Designing a minibinder against UbiT

The target is ubiquinone biosynthesis accessory factor UbiT, from Gammaproteobacteria.

Target sequence: MQSPFRLRHRAIESLPNLMKLNLKMMPFFMQKAVGERLLNQFFSDAIQDDELYFLEDKVMAILVKDLDYLLNITVQNGRISLLPLTAKADVTLSANHDDLVYMMTRFEDPDTLFFKRKLKIEGETALGLEAKNWLDSMELDILPNWCKTPLMQYAHELKRIEASLPESTAVLTP

Starting minibinder: METEEEREERREERRLLIRLLRLIFEFNYRIFKAVVEDEGNEELEEALRAYKRRFERLLRRLEREVERE

Computed backbone of the complex, before any changes:
């Protein structure tokens, strides 16, 4: 009889594929409407403090590589706007979803992720620097508790899986 | 060669994955419903209903396929 712990690990390893399936079933105009409402809510303090000025009339793409998901973000009239996939990005931030979760939960610093080449910014040099500086200043407290708590739990489970990998576990055991 | 125990383990794993997929959908649906209802846009409301219908059809299909295997 297999243990519930092993089934849980296998399920978590499958989460990216389940997320991709879920995202594919949503039309862009719905993702845009909901995403813009949530992003403007989450970053309302940053917008009020003019911290996103570098995105005015610029396009930043966020590419979540393992999900094959591209999000084109801009700021128009002091609000975050999501653009269709056909938009041309001025800068692209790319990572796998687990590294983004680690960054958002502060399990990993953006600088560390950049150094390990797990987080990459490509495009206009000046714009890339502004985006990096903003990521370094961003705090998890922009998220309401209903998403912060499950995101933290997910990050903890991901770290547990990393620590339990057979290759790393066998080598690291004293 | 795969044993019957290994085959049943894969079936149980698939059932768990289907339950997890449903949980992801239910979480997303609650978020999207709250935003869509606050907006009051009929086009968004219809899109949300269509999304739910498509997802539930997929789940029923997957559940049937797992039980046939």
């Amino acid at each position: 009889m297999q243990s519930p712990f092993r089934l849980r690990h296998r399920a978590i390893e499958s989460l990216p594929n389940l997320m991709k399936l879920n995202l594919k079933m949503m039309p862009f105009f719905m993702q845009k409407a909901v995403g813009e409402r949530l992003l403007n809510q989450f970053f309302s303090d940053a917008i009020q403090d003019d911290e996103l000025y570098f995105l005015e009339d610029k396009v930043m793409a966020i590419l979540v590589k393992d999900l094959d998901y591209l999000l084109n973000i801009t700021v128009q009239n002091g609000r975050i706007s999501l653009l269709p996939l056909t938009a041309k990005a001025d800068v692209t931030l790319s990572a796998n979803h687990d590294d983004l979760v680690y960054m958002m939960t502060r399990f990993e610093d953006p600088d560390t992720l950049f150094f390990k080449r797990k987080l990459k910014i490509e495009g206009e040099t000046a714009l890339g620097l502004e985006a990096k500086n903003w990521l370094d200043s961003m705090e998890l407290d922009i998220l309401p508790n209903w998403c912060k708590t499950p995101l933290m739990q997910y990050a903890h489970e991901l770290k547990r899986i990393e620590a339990s990998l057979p290759e790393s576990t066998a080598v690291l055991t004293p | 060669m795969e044993t019957e125990e290994e085959r049943e383990e894969r079936r149980e794993e698939r059932r768990l994955l289907i339950r997890l997929l449903r949980l992801i959908f239910e979480f997303n649906y609650r978020i999207f419903k709250a935003v869509v209802e606050d907006e009051g846009n009929e086009e968004l409301e219809e899109a949300l209903r269509a999304y739910k219908r498509r997802f539930e059809r997929l789940l029923r299909r997957l559940e049937r396929e797992v039980e046939r295997e």

Every structure and binding outcome here is a computed prediction, with nothing measured at the bench.

The first round puts glycine in place of the binder's Val35, a first-helix residue resting on the target's Val34, Arg37 and Leu38. The model reports impaired binding, so the starting design remains the parent, the best design so far on which each round builds. Glycine offers only a backbone hydrogen bond to Arg37, probably a poor trade for a side chain covering a largely nonpolar patch.

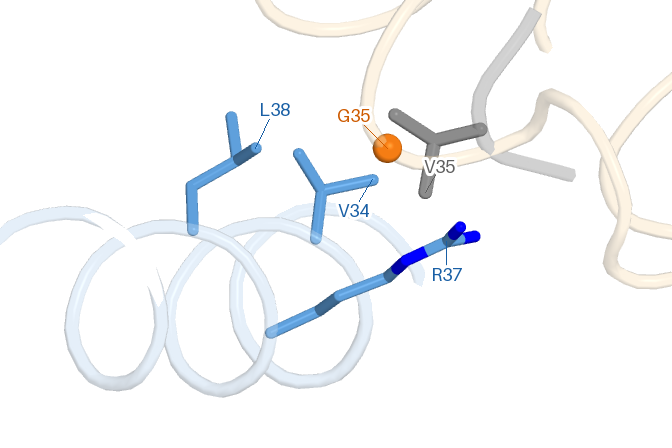
Glycine (orange, new) in place of Val35 (gray, old), with the target's Val34, Arg37 and Leu38 (blue). The close-ups each come from a single predicted structure, whose polar contacts are dashed; the text counts only contacts that most of the models share.

Round two tries valine in place of Ile24, which meets the target's Leu18 and Asn22 from the same helix. This variant is predicted to keep roughly the parent's affinity, and the parent stays. The shorter valine reaches Asn22 but misses Leu18, suggesting that a small nonpolar trim is tolerable.

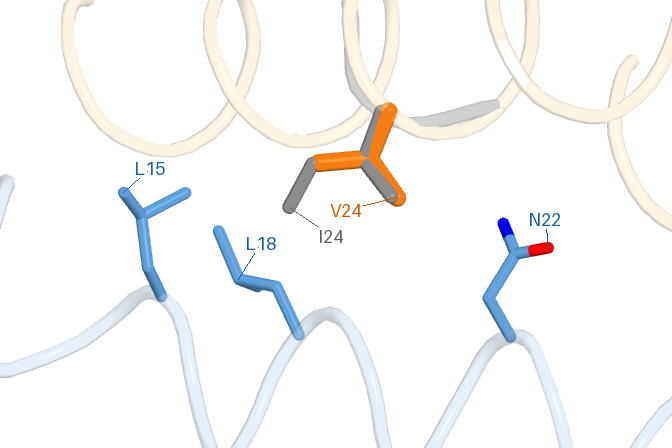
Valine in place of Ile24, with the target's Leu15, Leu18 and Asn22.

Earlier in that helix, round three puts phenylalanine in place of Leu16 and asparagine in place of Leu17. Both leucines touch the target's Ala11, and Leu16 also meets its Leu7. With these mutations, the interaction is expected to be essentially unaffected, and neither is kept. Phenylalanine retains the same partners, while asparagine trades its packing for a hydrogen bond to the target's Ser14, perhaps an even exchange.

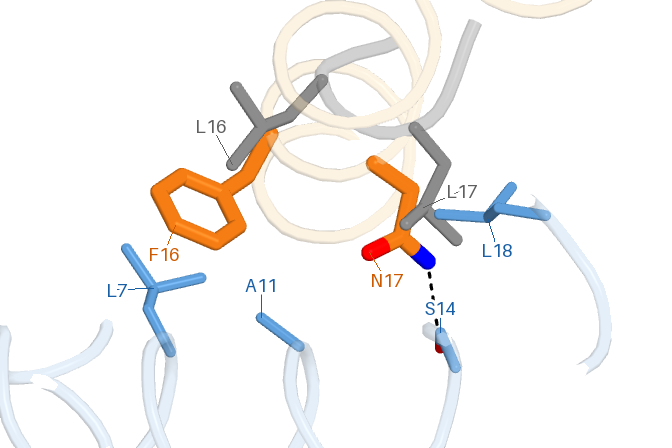
Phenylalanine and asparagine in place of Leu16 and Leu17, with the target's Leu7, Ala11 and Ser14.

Round four moves to the second helix, with valine in place of Arg54, which hydrogen-bonds to the backbone of the target's Met25. The variant is predicted to bind worse and is dropped. The model cannot place it reliably, so its contacts are unknown, but valine's side chain cannot donate that hydrogen bond, which may explain the loss.

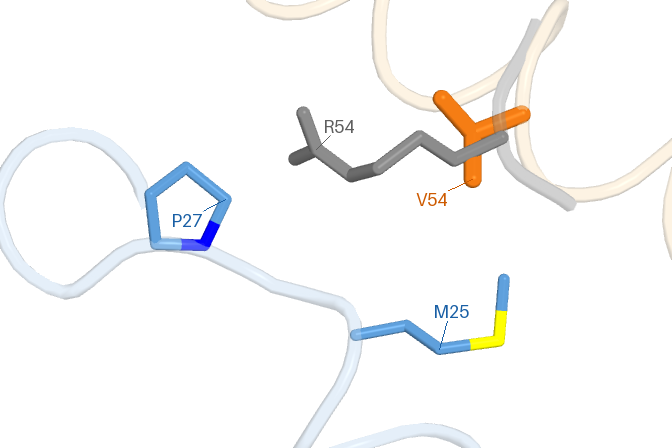
Valine in place of Arg54, with the target's Met25 and Pro27.

Round five puts phenylalanine in place of Asn28, a first-helix residue hydrogen-bonded to the target's Asn22. In this model, the mutation appears to leave the binder better at binding, and the variant becomes the parent. The ring lies against the target's Met19, Asn22, Leu23 and Met26. Flexible methionines fit well around aromatic rings, and burying this greasy surface probably outweighs the lost hydrogen bond.

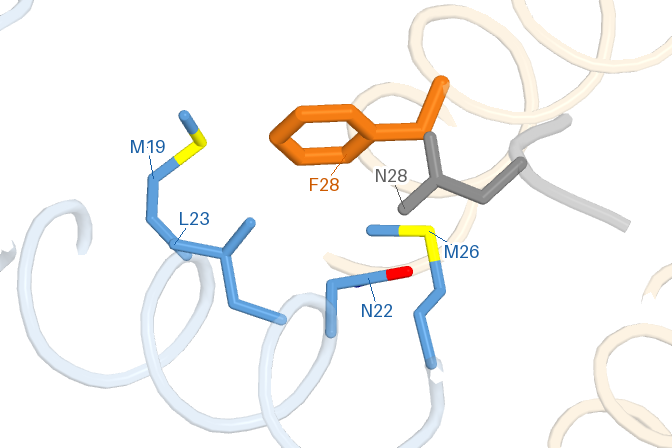
Phenylalanine in place of Asn28, with the target's Met19, Asn22, Leu23 and Met26.

Round six combines threonine in place of Glu13 with lysine in place of the binder's Leu21. The glutamate touches the target's Leu7 and forms a salt bridge with its Arg10, while the leucine meets the target's Leu18 and Leu21. The model returns severely impaired binding, and the parent stands. Threonine keeps only Leu7, and lysine only Leu18. Losing a charge pair and setting a charge beside leucines could both contribute.

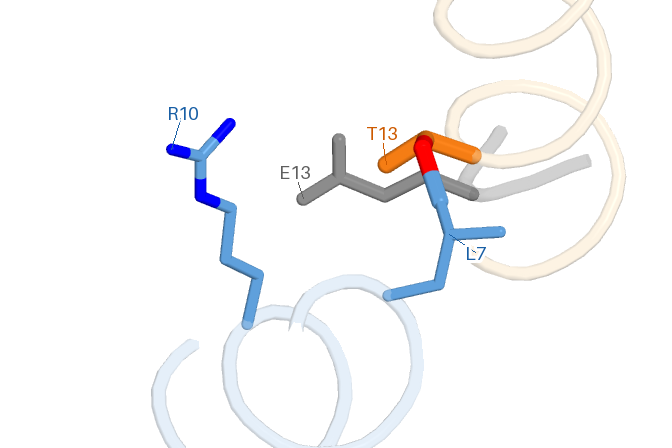
Threonine in place of Glu13, with the target's Leu7 and Arg10.

Round seven tries aspartate in place of Val35 and isoleucine in place of Arg54. In this parent, the valine touches the target's Val34, Arg37, Leu38 and Trp146, and the arginine holds its Met25. The variant is predicted to lose a great deal of affinity and is discarded. Aspartate meets the target's Ala33 and pairs with Arg37, while isoleucine finds no lasting partner. The new salt bridge apparently cannot repay the lost packing and hydrogen bond, especially as the binder's Glu39 loses its own bridge to Arg37.

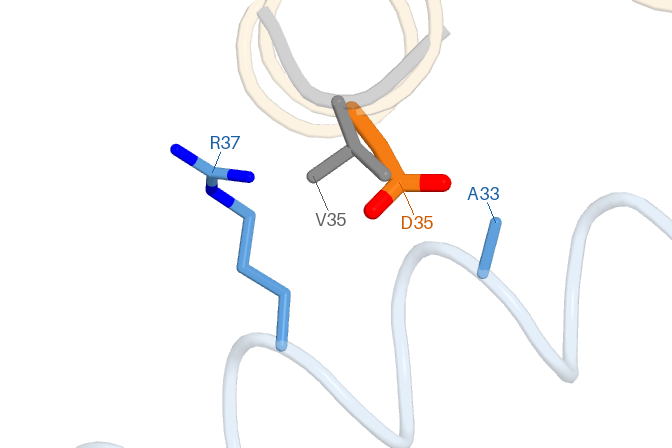
Aspartate in place of Val35, with the target's Ala33 and Arg37 and the parent overlaid on the new pose.

Round eight puts serine in place of Ile24 and tyrosine in place of Phe32. The isoleucine currently touches the target's Leu18, Met19 and Asn22, and the phenylalanine its Met26, Met30, Gln31 and Val34. Under this pair, the interaction is expected to be strongly disfavoured, so the parent carries on. Serine hydrogen-bonds to Asn22 and keeps Met19 but loses Leu18, and tyrosine loses Gln31. Each brings a hydroxyl into mostly nonpolar surroundings, where shedding water is costly, so either could be responsible.

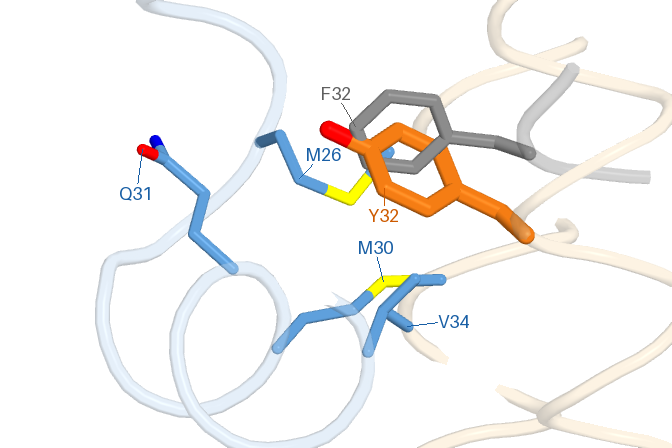
Tyrosine in place of Phe32, with the target's Met26, Met30, Gln31 and Val34.

Round nine brings glycine in place of Ala34, glutamate in place of Asp38 and phenylalanine in place of Leu58. On the target, the alanine touches Trp146, the aspartate pairs with Arg37, and the second-helix leucine meets Leu21 and Met25. The variant is predicted to bind better, and all three mutations enter the parent. The longer glutamate keeps the salt bridge, lies along Arg37 and Trp146, and hydrogen-bonds to the tryptophan. Phenylalanine retains the leucine's partners, while glycine only grazes Trp146. Glutamate's reach is a plausible explanation, though its contribution is not isolated.

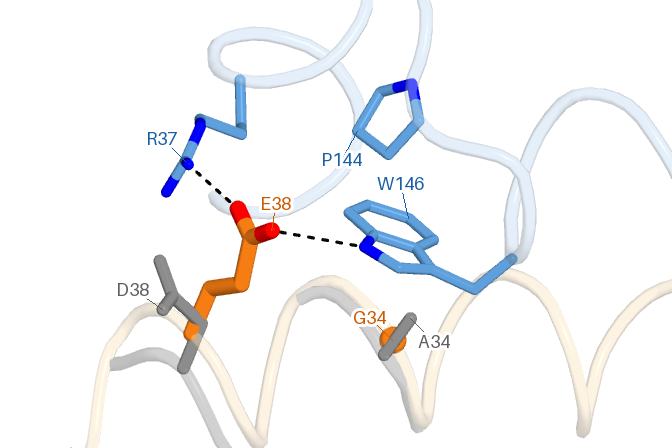
Glutamate and glycine in place of Asp38 and Ala34, with the target's Arg37, Pro144 and Trp146.

Round ten puts alanine in place of the binder's Leu21, now touching the target's Leu18, and phenylalanine in place of the binder's Leu23, which meets the target's Tyr154 and Glu157. In this model, the pair appears to improve binding, and both are carried forward. Alanine hardly reaches Leu18, and phenylalanine keeps the same neighbours. Elsewhere, the binder's Leu17, Ile24 and Phe27 gain contact with the target's Leu18, Leu15 and Pro150, respectively. Redistributing bulk may let the helix settle more snugly.

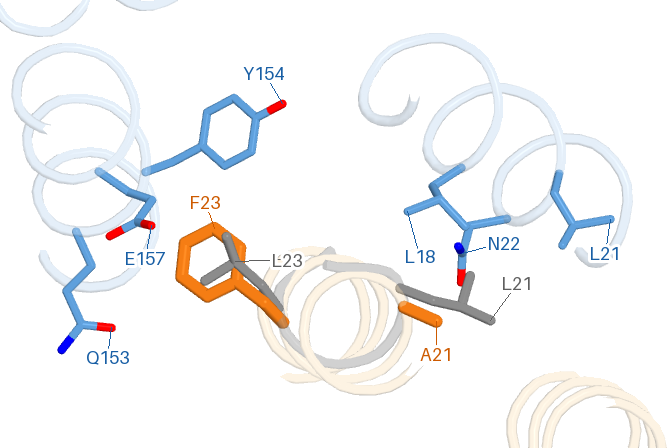
Phenylalanine and alanine in place of the binder's Leu23 and Leu21, with the target's Leu18, Tyr154 and Glu157.

Round eleven tries histidine in place of Phe25, which just brushes the target's Asn22, and asparagine in place of Glu26, which has no consistent target partner. The model's output is impaired binding, and neither is kept. The replacements are similarly uninvolved. The binder's Glu38 loses its packing against the target's Arg37, but the local contacts do not explain the result.

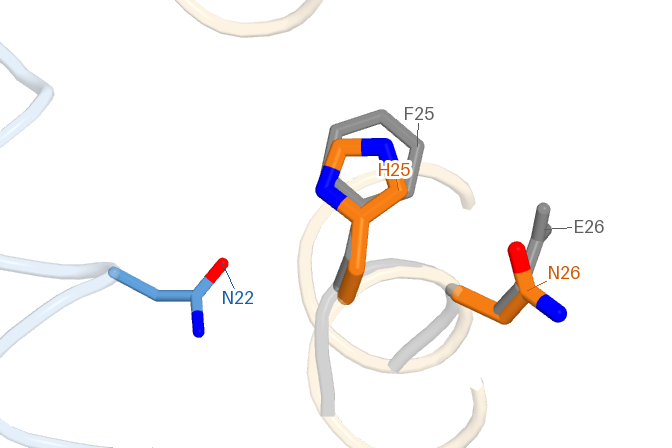
Histidine and asparagine in place of Phe25 and Glu26, with the target's Asn22.

Round twelve puts isoleucine in place of Phe27 and aspartate in place of Glu37. The ring rests on the target's Pro150, Leu151 and Tyr154, while the glutamate makes no persistent contact. Predicted affinity stays about level, and the parent is retained. Isoleucine keeps Pro150 and Tyr154, and aspartate remains unengaged, so a smaller hydrophobic side chain seems sufficient for this patch.

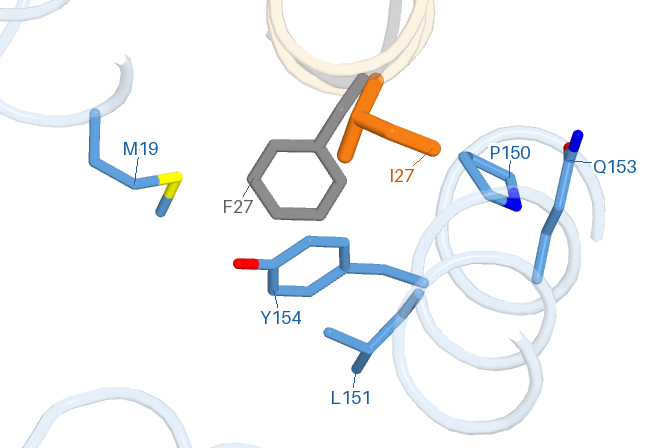
Isoleucine in place of Phe27, with the target's Pro150, Leu151 and Tyr154.

Round thirteen pairs glycine in place of Glu13 with lysine in place of Glu38. The first glutamate engages the target's Leu7 and Arg10, the second its Arg37 and Trp146. With these mutations, the interaction is expected to be disfavoured, and both are dropped. Glycine only skims Leu7, and lysine has no stable hold on the target. The likely cost is the lost salt bridges, perhaps compounded by repulsion between lysine and Arg37.

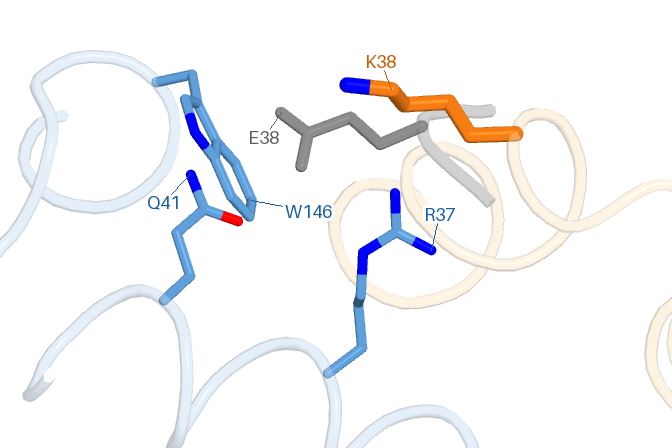
Lysine in place of Glu38, with the target's Arg37, Gln41 and Trp146.

Round fourteen introduces leucine in place of Gly34, lysine in place of Val35 and valine in place of Ala47. On the target, Trp146 lies at the edge of the glycine's reach and joins Val34, Arg37 and Leu38 around the old valine, while Pro27, Phe29 and Met30 meet the alanine. The variant is predicted to bind far worse and is set aside. The binder shifts, leaving leucine on the target's Arg37, lysine on its Ala33 and the new valine on its Met30. Added bulk, or a positive charge near Arg37, may force the move.

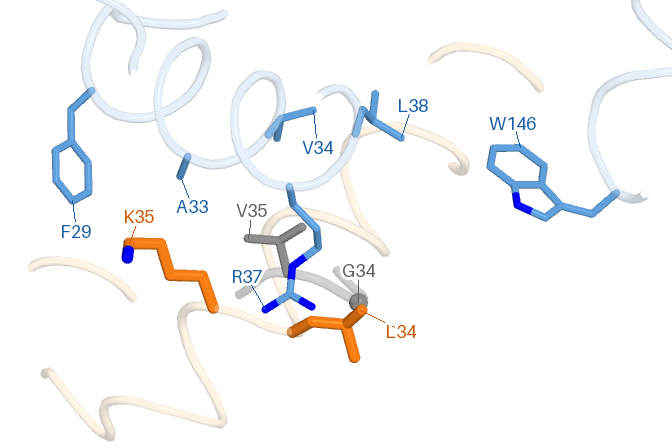
Lysine and leucine in place of Val35 and Gly34, with the target's Ala33, Val34, Arg37, Leu38 and Trp146.

Round fifteen puts tryptophan in place of Gly34, methionine in place of Val36 and isoleucine in place of Tyr51. The glycine and valine lightly brush the target's Trp146 and Met30, respectively, while the second-helix tyrosine hydrogen-bonds to its Asn22 and lies against its Met25 and Met26. In this model, the combination appears to leave the binder much worse at binding, and the parent stays. No dependable bound structure emerges, so crowding by tryptophan and loss of the tyrosine's contacts are only possibilities.

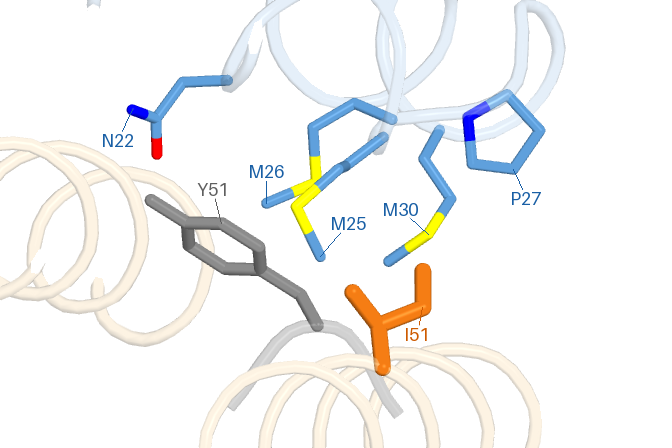
Isoleucine in place of Tyr51, with the target's Asn22, Met25 and Met26.

The best design is the parent from round ten, predicted to bind far better than the start, with a confidently modelled interface. Its new residues are Ala21, Phe23, Phe28, Gly34, Glu38 and Phe58.

Final sequence: METEEEREERREERRLLIRLARFIFEFFYRIFKGVVEEEGNEELEEALRAYKRRFERFLRRLEREVERE

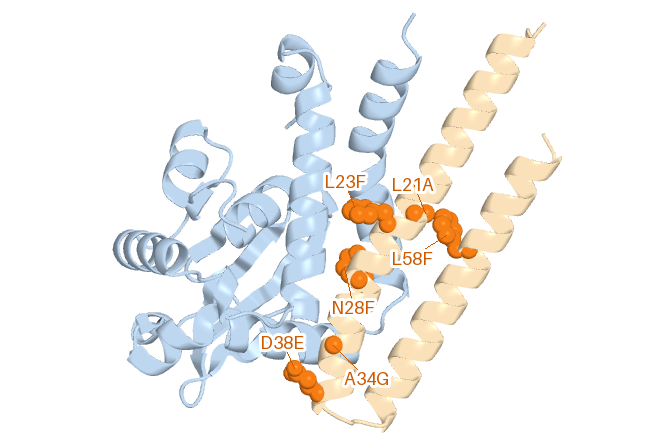
The final complex, with the target pale blue, the binder pale orange and side chains that differ from the start as orange spheres.

For this target, the predictions favour a broad hydrophobic face with acidic residues at either end. The clearest gain is phenylalanine at binder position 28, against the target's Met19 and Met26. The binder's Ile24, Phe27, Phe32 and Val35 extend that face, with room for somewhat smaller nonpolar residues at 24 and 27. Position 35 appears to need a compact hydrophobic side chain, since every variant with glycine or a charge there fares worse in the model.

At the edges, the predictions favour glutamates at 13 and 38 opposite the target's Arg10 and Arg37. On the second helix, they favour keeping Tyr51 and Arg54, which combine packing with hydrogen bonds. Ala21 with Phe23, and Gly34 with Glu38 and Phe58, are supported as groups. The changes to avoid are those that accompany predicted losses: adding charges or hydroxyls to the hydrophobic face, removing the outer salt bridges, and possibly crowding the small residues at binder positions 34 and 47.